# Substitutions in a minibinder designed against the IS66 accessory protein TnpB

The starting design was a 67-residue minibinder modelled against the IS66 family insertion sequence element accessory protein TnpB from Cytophagales.

Target sequence: MFGLSQRQQFFLFSQAVDMRKGFDGLSGIVQQQMGRDVCSGDVYIFLGKRLDRMKLLVWESSGFVLYYKRLEAGTFKLPKVQDHSISLTYSELSLLLEGLEVEVKYRRKRYSKTFEKV

Starting binder sequence: EYPSWYREEIDYERSEYFEIEVDGERIDVYRLGNIVYVPYGNVLIIMQGNFSREEVEETAKRQLALL

The predicted pose of the binder on its target:
Amino acid sequence: MFGLSQRQQFFLFSQAVDMRKGFDGLSGIVQQQMGRDVCSGDVYIFLGKRLDRMKLLVWESSGFVLYYKRLEAGTFKLPKVQDHSISLTYSELSLLLEGLEVEVKYRRKRYSKTFEKV
Amino acid sequence: EYPSWYREEIDYERSEYFEIEVDGERIDVYRLGNIVYVPYGNVLIIMQGNFSREEVEETAKRQLALL
Repeated sequence: MFGLSQRQQFFLFSQAVDMRKGFDGLSGIVQQQMGRDVCSGDVYIFLGKRLDRMKLLVWESSGFVLYYKRLEAGTFKLPKVQDHSISLTYSELSLLLEGLEVEVKYRRKRYSKTFEKV
Repeated sequence: EYPSWYREEIDYERSEYFEIEVDGERIDVYRLGNIVYVPYGNVLIIMQGNFSREEVEETAKRQLALL
């Protein structure tokens, strides 16, 4: 895979998690609570309970990669949703990574264009 | 010598050290078995798997561009 990162999907888990969770703990959340394939090459995003830390989990061809980011000041803003996870665009992820407010409106992409006929 | 929170993740005493180059910048890399640590600013990249040194460089370059 040649790093076409704008073609990956980005999924934010809607609940804060314990940042002591590593690869196995976060993979369990993806599979059991988000109901998704942890090895799909999509990016799975988690915020810490104090909202000053973020982990991004992605499967690469040779193994898992985990980004661990800590804000020096301020907090990440957890969007308000009812679902277990939120699909983010690349631009929305960029805002979230900077600690900016992300307003995730209802999007038609939830029922996906991967189906020919809905 | 390093920020204290990196010591919660990186075992400096047992890890192998090497450097990689990403866009002309030299970046420290620590490896312990099948786990690779790449500290960069306020981000720690952690890789788990059988990454070659070249794969570490390629992966870090791609993933740093994501951030």

The binder's fourth strand paired with a target strand, forming backbone hydrogen bonds from Leu44, Ile46 and Gln48 to target Tyr68, Leu66 and Phe64, respectively. Its first helix rested Trp5 against target Tyr68, while its second made polar contacts with target Glu60, Ser62 and Tyr67.

All interfaces were computer-generated, and effects on binding were predicted from them rather than measured. Each candidate was made from, and compared with, the best design so far, called the incumbent. Substitutions always refer to the binder.

## Asn42→Leu + Leu44→Ile

Loop residue Asn42 hydrogen-bonded to the backbone of target Arg70, and Leu44 paired with target Tyr68. Replacing both was predicted to be damaging. Ile44 kept the strand pairing, but Leu42 traded the Arg70 bonds for contact with target Glu72. This may have loosened the end of the strand, although neither substitution was tested alone.

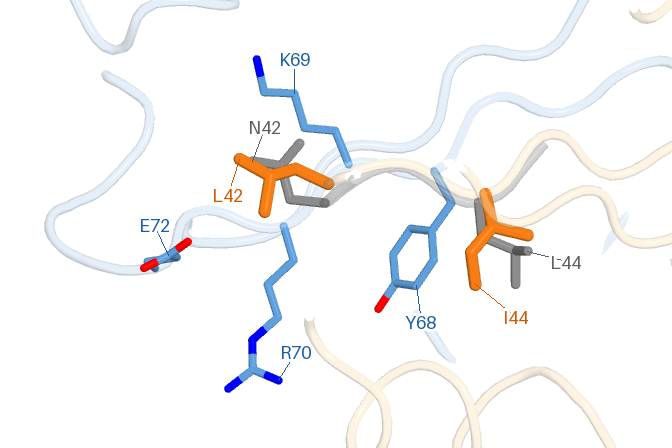
Asn42→Leu + Leu44→Ile, with old side chains in gray, new ones in orange, and target Tyr68, Lys69, Arg70 and Glu72 in blue. Here and below, any dashes link polar atoms that lie close in one sampled model; only those that persist from model to model count as bonds in the text.

## Ile46→Trp + Met47→Ser + Leu64→Trp

Ile46 lay against target Phe23 and Leu66, Met47 grazed target Phe23, Phe64 and Val65, and Leu64, in the second helix, had no stable contact. The combination was predicted to be severely damaging. No reliable bound arrangement emerged. Tryptophan may have crowded the paired strands, but the cause could not be assigned.

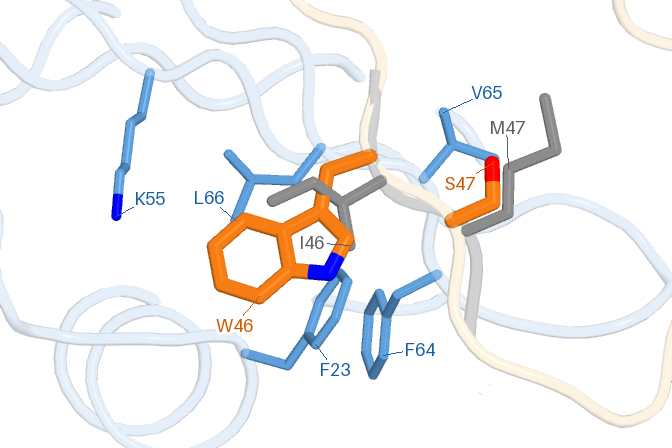
Ile46→Trp + Met47→Ser beside target Phe23, Phe64, Val65 and Leu66.

## Ile46→Glu + Leu67→Gln

This candidate put a charge where Ile46 met target Phe23 and Leu66, and replaced the terminal Leu67, which brushed target Tyr67. The pair was predicted to be tolerated, leaving the incumbent in place. Glu46 retained both packing and backbone bonding with target Leu66 but lost Phe23, suggesting that the strand pairing did not require isoleucine.

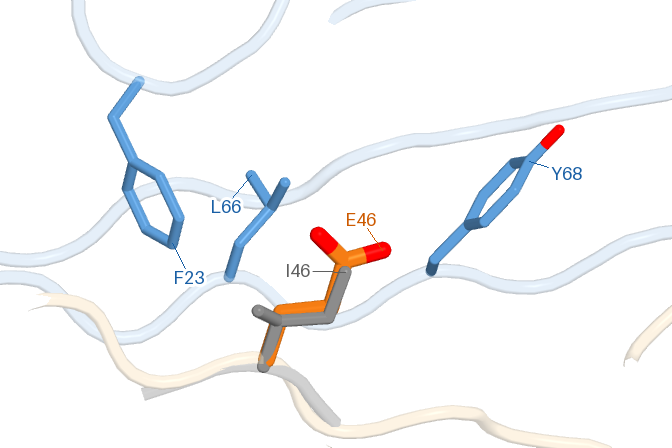
Ile46→Glu with target Phe23, Leu66 and Tyr68.

## Tyr6→Phe

Tyr6, in the first helix, had no persistent target contact. Removing its hydroxyl was predicted to be advantageous, and this candidate became the incumbent. Phe6 made no stable contact either, but binder Trp5 gained target Lys69 and binder Val43 gained target Phe2, while binder Asn42 lost its backbone pairing with target Arg70. Any benefit was probably indirect, perhaps through the seating of the helix.

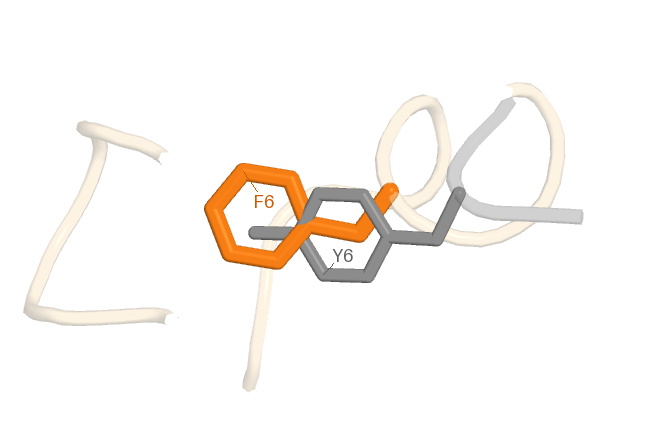
Tyr6→Phe, with no target residue near enough to be shown.

## Trp5→Asn + Leu66→Gln

Trp5 now covered target Tyr68, Lys69 and Arg70, and binder Leu66, in the second helix, touched target Gly3. Introducing both amides was predicted to be damaging. Asn5 formed a backbone hydrogen bond to target Arg70, and Gln66 bonded to the backbone of target Met1 and Gly3. These bonds may not have repaid the loss of nonpolar surface and of a salt bridge from binder Glu8 to target Arg70.

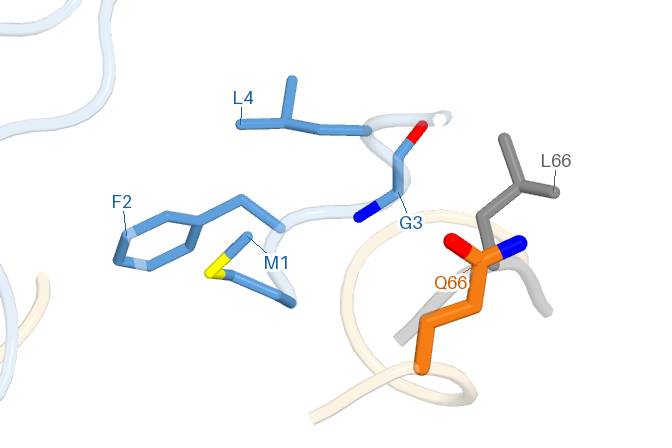
Leu66→Gln near target Met1, Phe2, Gly3 and Leu4.

## Phe51→Leu

Loop residue Phe51 lay over target Ser62 and Gly63. Leucine in its place was predicted to be damaging. It held no lasting target contact, and binder Gln48 lost its backbone bond to target Phe64. The broad aromatic ring probably covered this turn and steadied the adjoining strand better than a smaller, branched chain could.

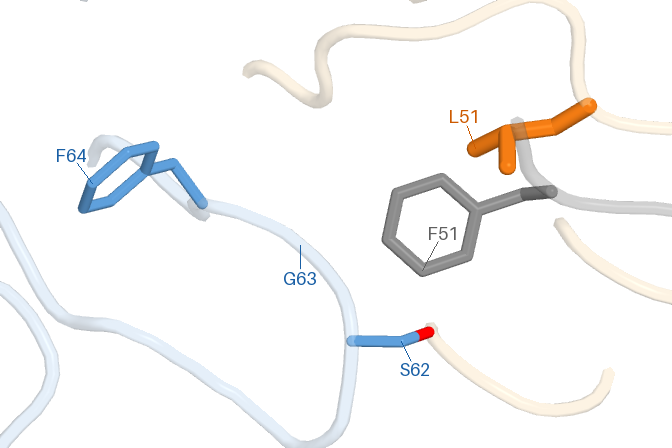
Phe51→Leu beside target Ser62, Gly63 and Phe64.

## Trp5→Leu + Ile46→Glu

In the incumbent, Trp5 contacted target Tyr68, Lys69 and Arg70, while Ile46 contacted target Phe23, Leu66 and Tyr68. Together, the substitutions were predicted to be advantageous, and both were carried forward. Leu5 made a backbone hydrogen bond to target Arg70, and Glu46 kept the strand pairing and its contacts with target Phe23 and Leu66. Binder Phe6 now reached target Tyr68 and Arg70, and binder Asn42 regained its backbone pairing. Leucine may have made room for Phe6 while remaining nonpolar, unlike asparagine, but its contribution was not isolated.

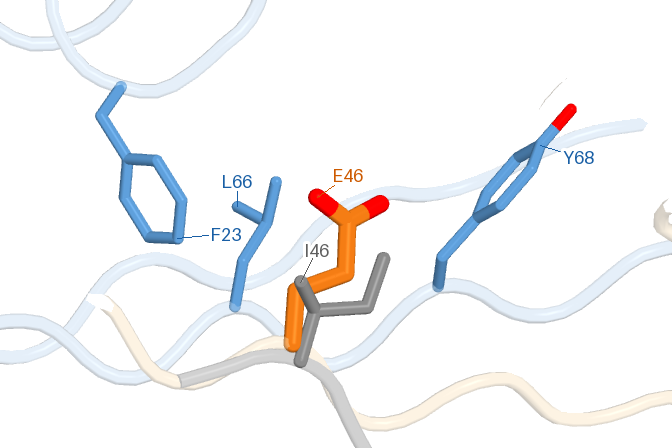
Ile46→Glu among target Phe23, Leu66 and Tyr68.

## Arg7→Lys + Gln63→Lys

Arg7, in the first helix, had no regular target partner, whereas Gln63, in the second, touched target Phe2 and Val65. The two lysines were predicted to be strongly damaging. Lys63 formed a salt bridge with target Glu60 and a hydrogen bond with target Tyr67, but binder Val43, Asn50 and Phe51 lost contacts with target Tyr67, Ser62 and Val65, respectively. The local gains may have come at the expense of the wider fit.

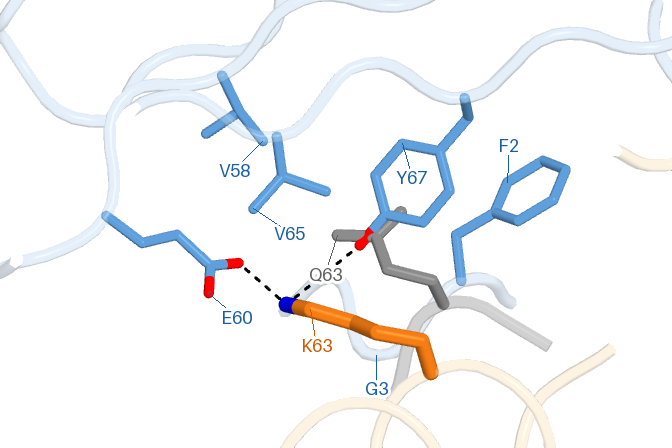
Gln63→Lys with target Phe2, Glu60, Val65 and Tyr67.

## Leu5→Ala + Glu9→Trp

Within the first helix, Leu5 made a backbone bond to target Arg70, and Glu9 leaned on target Tyr68. This candidate was predicted to be highly damaging. Ala5 had no stable contact, Trp9 only skimmed target Lys55, and binder Phe6 lost target Arg70. Shrinking one side chain while enlarging another probably unseated the helix.

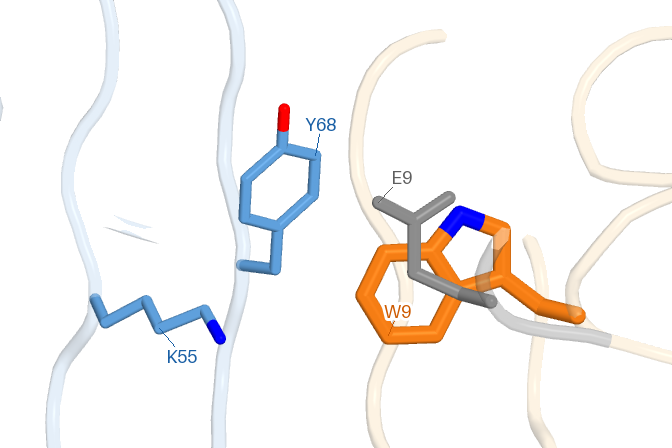
Glu9→Trp near target Lys55 and Tyr68.

## Val43→Thr + Glu46→Arg

Along the fourth strand, Val43 nestled against target Tyr67 and Lys69, and Glu46 against target Phe23 and Leu66. The predicted effect of replacing them was severely damaging. Thr43 made only glancing contacts, while Arg46 kept target Leu66 but lost Phe23, and binder Arg62 lost its salt bridge to target Glu60. A hydroxyl in a packing position, the charge reversal, or both could have been responsible.

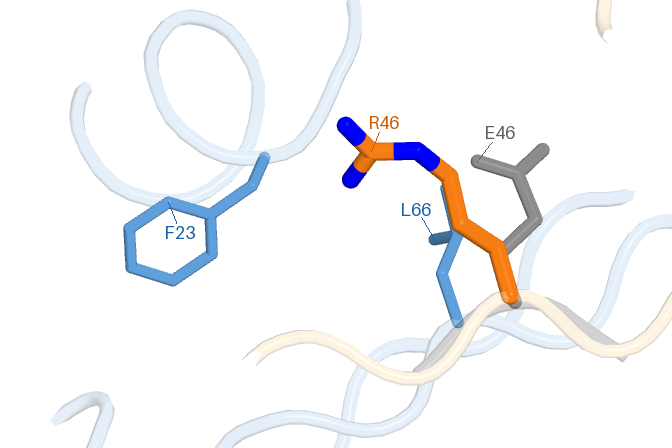
Glu46→Arg beside target Phe23 and Leu66.

## Glu46→Trp + Gly49→Asp

Glu46 contacted target Phe23 and Leu66, and Gly49, at the strand's end, lightly touched target Ser62 and Gly63. Enlarging both was predicted to be very damaging. As with the earlier Trp46 candidate, the binder could not be placed with confidence. Bulk at position 46 was a shared suspect, though aspartate might also have disturbed a backbone shape suited to glycine.

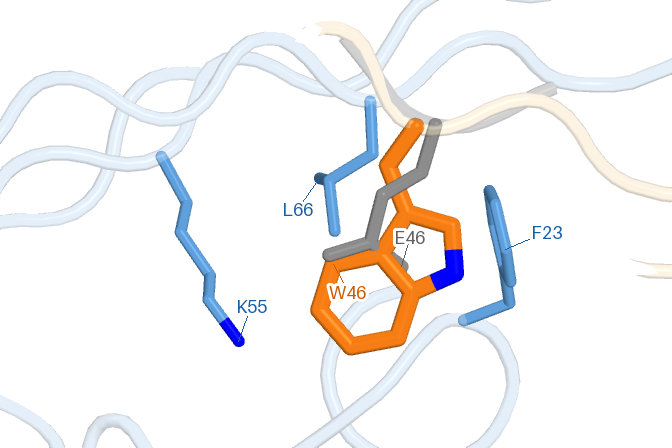
Glu46→Trp with target Phe23, Lys55 and Leu66.

## Gln63→Lys

Gln63, which rested on target Phe2 and Val65, was next replaced alone. Lysine was predicted to be strongly damaging. It formed a salt bridge to target Glu60 and hydrogen bonds to target Phe2 and Tyr67, yet binder Val43 and Phe51 again lost target Tyr67 and Val65. This substitution was thus sufficient for a large penalty, possibly because it shifted the packing along the strand.

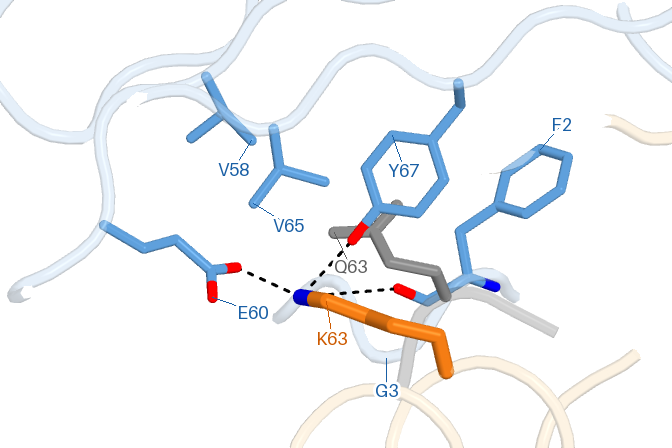
Gln63→Lys near target Phe2, Glu60, Val65 and Tyr67.

## Asn42→Phe

Asn42 touched target Lys69 and Arg70 and hydrogen-bonded to the latter's backbone. Phenylalanine was predicted to be tolerated, with no clear gain, and was not retained. Phe42 packed against target Arg70 and Glu72 and, unlike the earlier Leu42, preserved the backbone pairing. That bond may have mattered more than the side-chain amide.

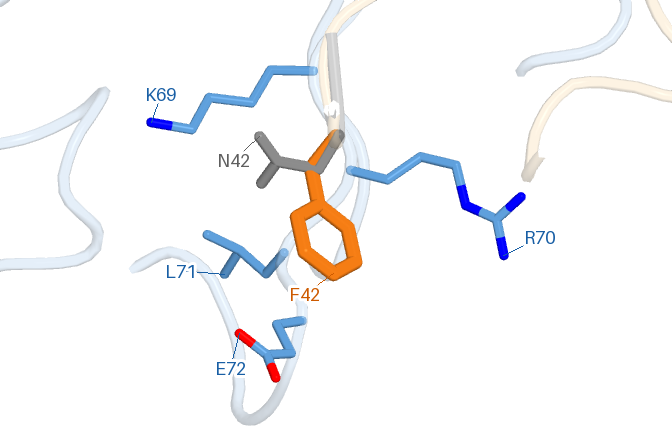
Asn42→Phe beside target Lys69, Arg70, Leu71 and Glu72.

## Arg53→Lys + Ala60→Ser + Gln63→Lys

Of these second-helix residues, only Gln63 consistently touched the target, at Phe2 and Val65. The combination was predicted to be roughly neutral, and the incumbent stayed. Lys63 bridged to target Glu60 and lay against target Val65 and Tyr67, without the earlier losses elsewhere. One or both accompanying substitutions may have helped accommodate lysine, though neither made a stable target contact that would explain how.

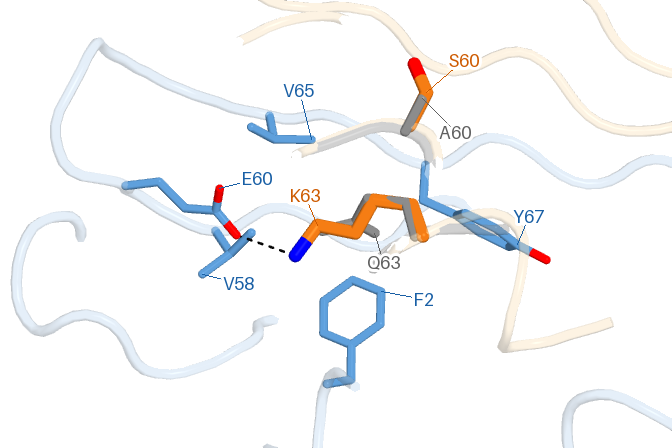
Ala60→Ser + Gln63→Lys with target Phe2, Glu60, Val65 and Tyr67.

## Lys61→Arg

Lys61, in the second helix, had no sustained contact with the target. Exchanging it for another basic residue was predicted to be severely damaging. Arg61 also lacked a target partner, but binder Val43, Asn50 and Phe51 lost contacts with target Tyr67, Ser62 and Val65. The contacts did not reveal how the substitution caused this shift.

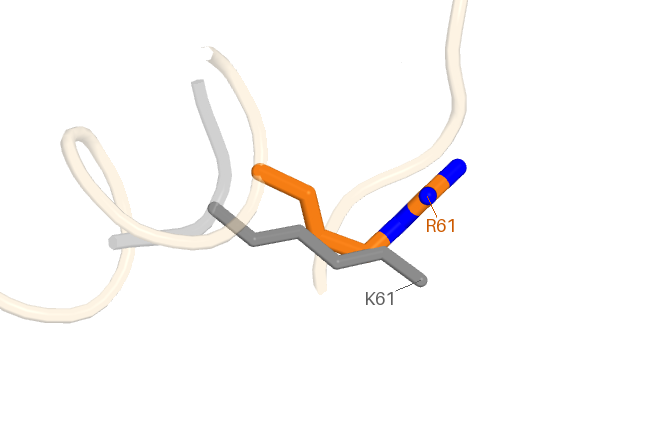
Lys61→Arg, with the old binder superimposed on the new pose and no target residue near enough to be shown.

## Pro3→Arg + Glu21→Asp + Leu67→Gln

Pro3, in the first helix, and Glu21, in the first strand, had no stable target contacts, while Leu67 touched target Ser94 and Leu97. This set was predicted to be advantageous and became the incumbent. Arg3 and Asp21 gained no lasting contacts, and Gln67 only grazed target Tyr67, so the contacts did not explain the improvement, and no single substitution could be credited.

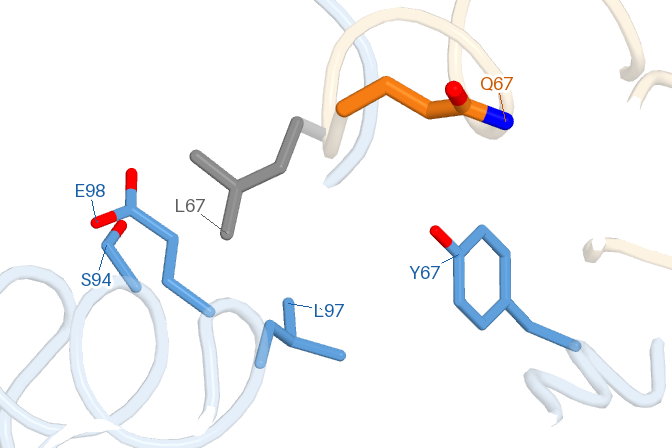
Leu67→Gln near target Tyr67, Ser94, Leu97 and Glu98.

## Glu1→Asp + Arg26→Ile + Gln63→Lys

Neither the terminal Glu1 nor Arg26, in the second strand, steadily engaged the target, while Gln63 lay on target Val65. The candidate was predicted to be highly damaging. Lys63 engaged target Glu60 and Phe2, but binder Asn50, Phe51 and Leu66 lost target Ser62, Val65 and Leu97, respectively. The pattern resembled earlier Lys63 penalties, although the other substitutions may have contributed.

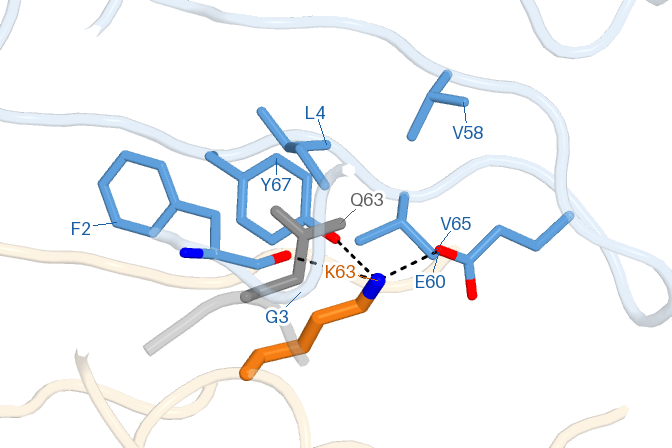
Gln63→Lys among target Phe2, Glu60, Val65 and Tyr67.

## The final design and what the predictions favored

The best design carried Pro3→Arg + Trp5→Leu + Tyr6→Phe + Glu21→Asp + Ile46→Glu + Leu67→Gln. Together, these were predicted to be strongly advantageous relative to the start, and the interface was modelled with confidence.

Final binder sequence: EYRSLFREEIDYERSEYFEIDVDGERIDVYRLGNIVYVPYGNVLIEMQGNFSREEVEETAKRQLALQ

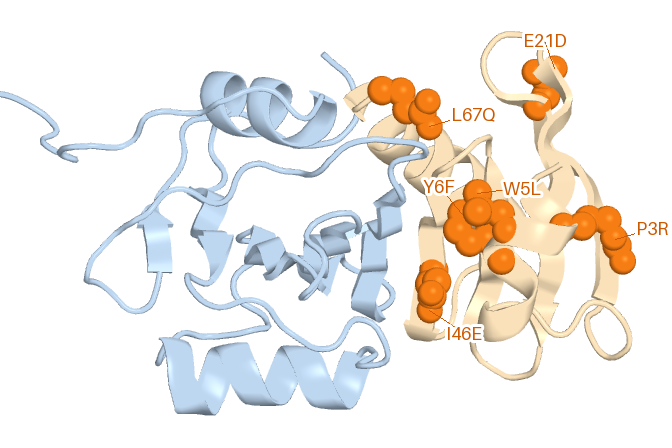
The final complex, with the target in pale blue, the binder in pale orange, and side chains that differ from the start as orange spheres.

The predictions favored a binder that paired its backbone with the target from Ser62 to Arg70, using binder positions 42, 44, 46, 48 and 50. Position 42 accepted asparagine or phenylalanine with that pairing intact. Nonpolar Val43 suited target Tyr67 and Lys69, and position 46 accepted isoleucine or glutamate beside target Phe23 and Leu66. At position 51, an aromatic ring was preferred to leucine over the target's Ser62–Gly63 turn.

The helices completed the favored interface. In the first, Leu5, Phe6 and Glu9 met target Tyr68 and Arg70, with phenylalanine preferred to tyrosine at position 6. In the second, Glu55, Thr59 and Arg62 supplied polar partners for target Ser62 and Glu60, neutral Gln63 rested on target Val65, and nonpolar Leu66 met target Tyr67 and Leu97.

The predictions argued against binder Leu51, Arg61 and, in most settings, Lys63. They also disfavored candidates with tryptophan or arginine at 46, threonine at 43, tryptophan at 9, or alanine or asparagine at 5, although these were tested only in combinations. Overall, they favored preserving the strand pairing and its surrounding packing over adding a salt bridge or hydrogen bond at their expense.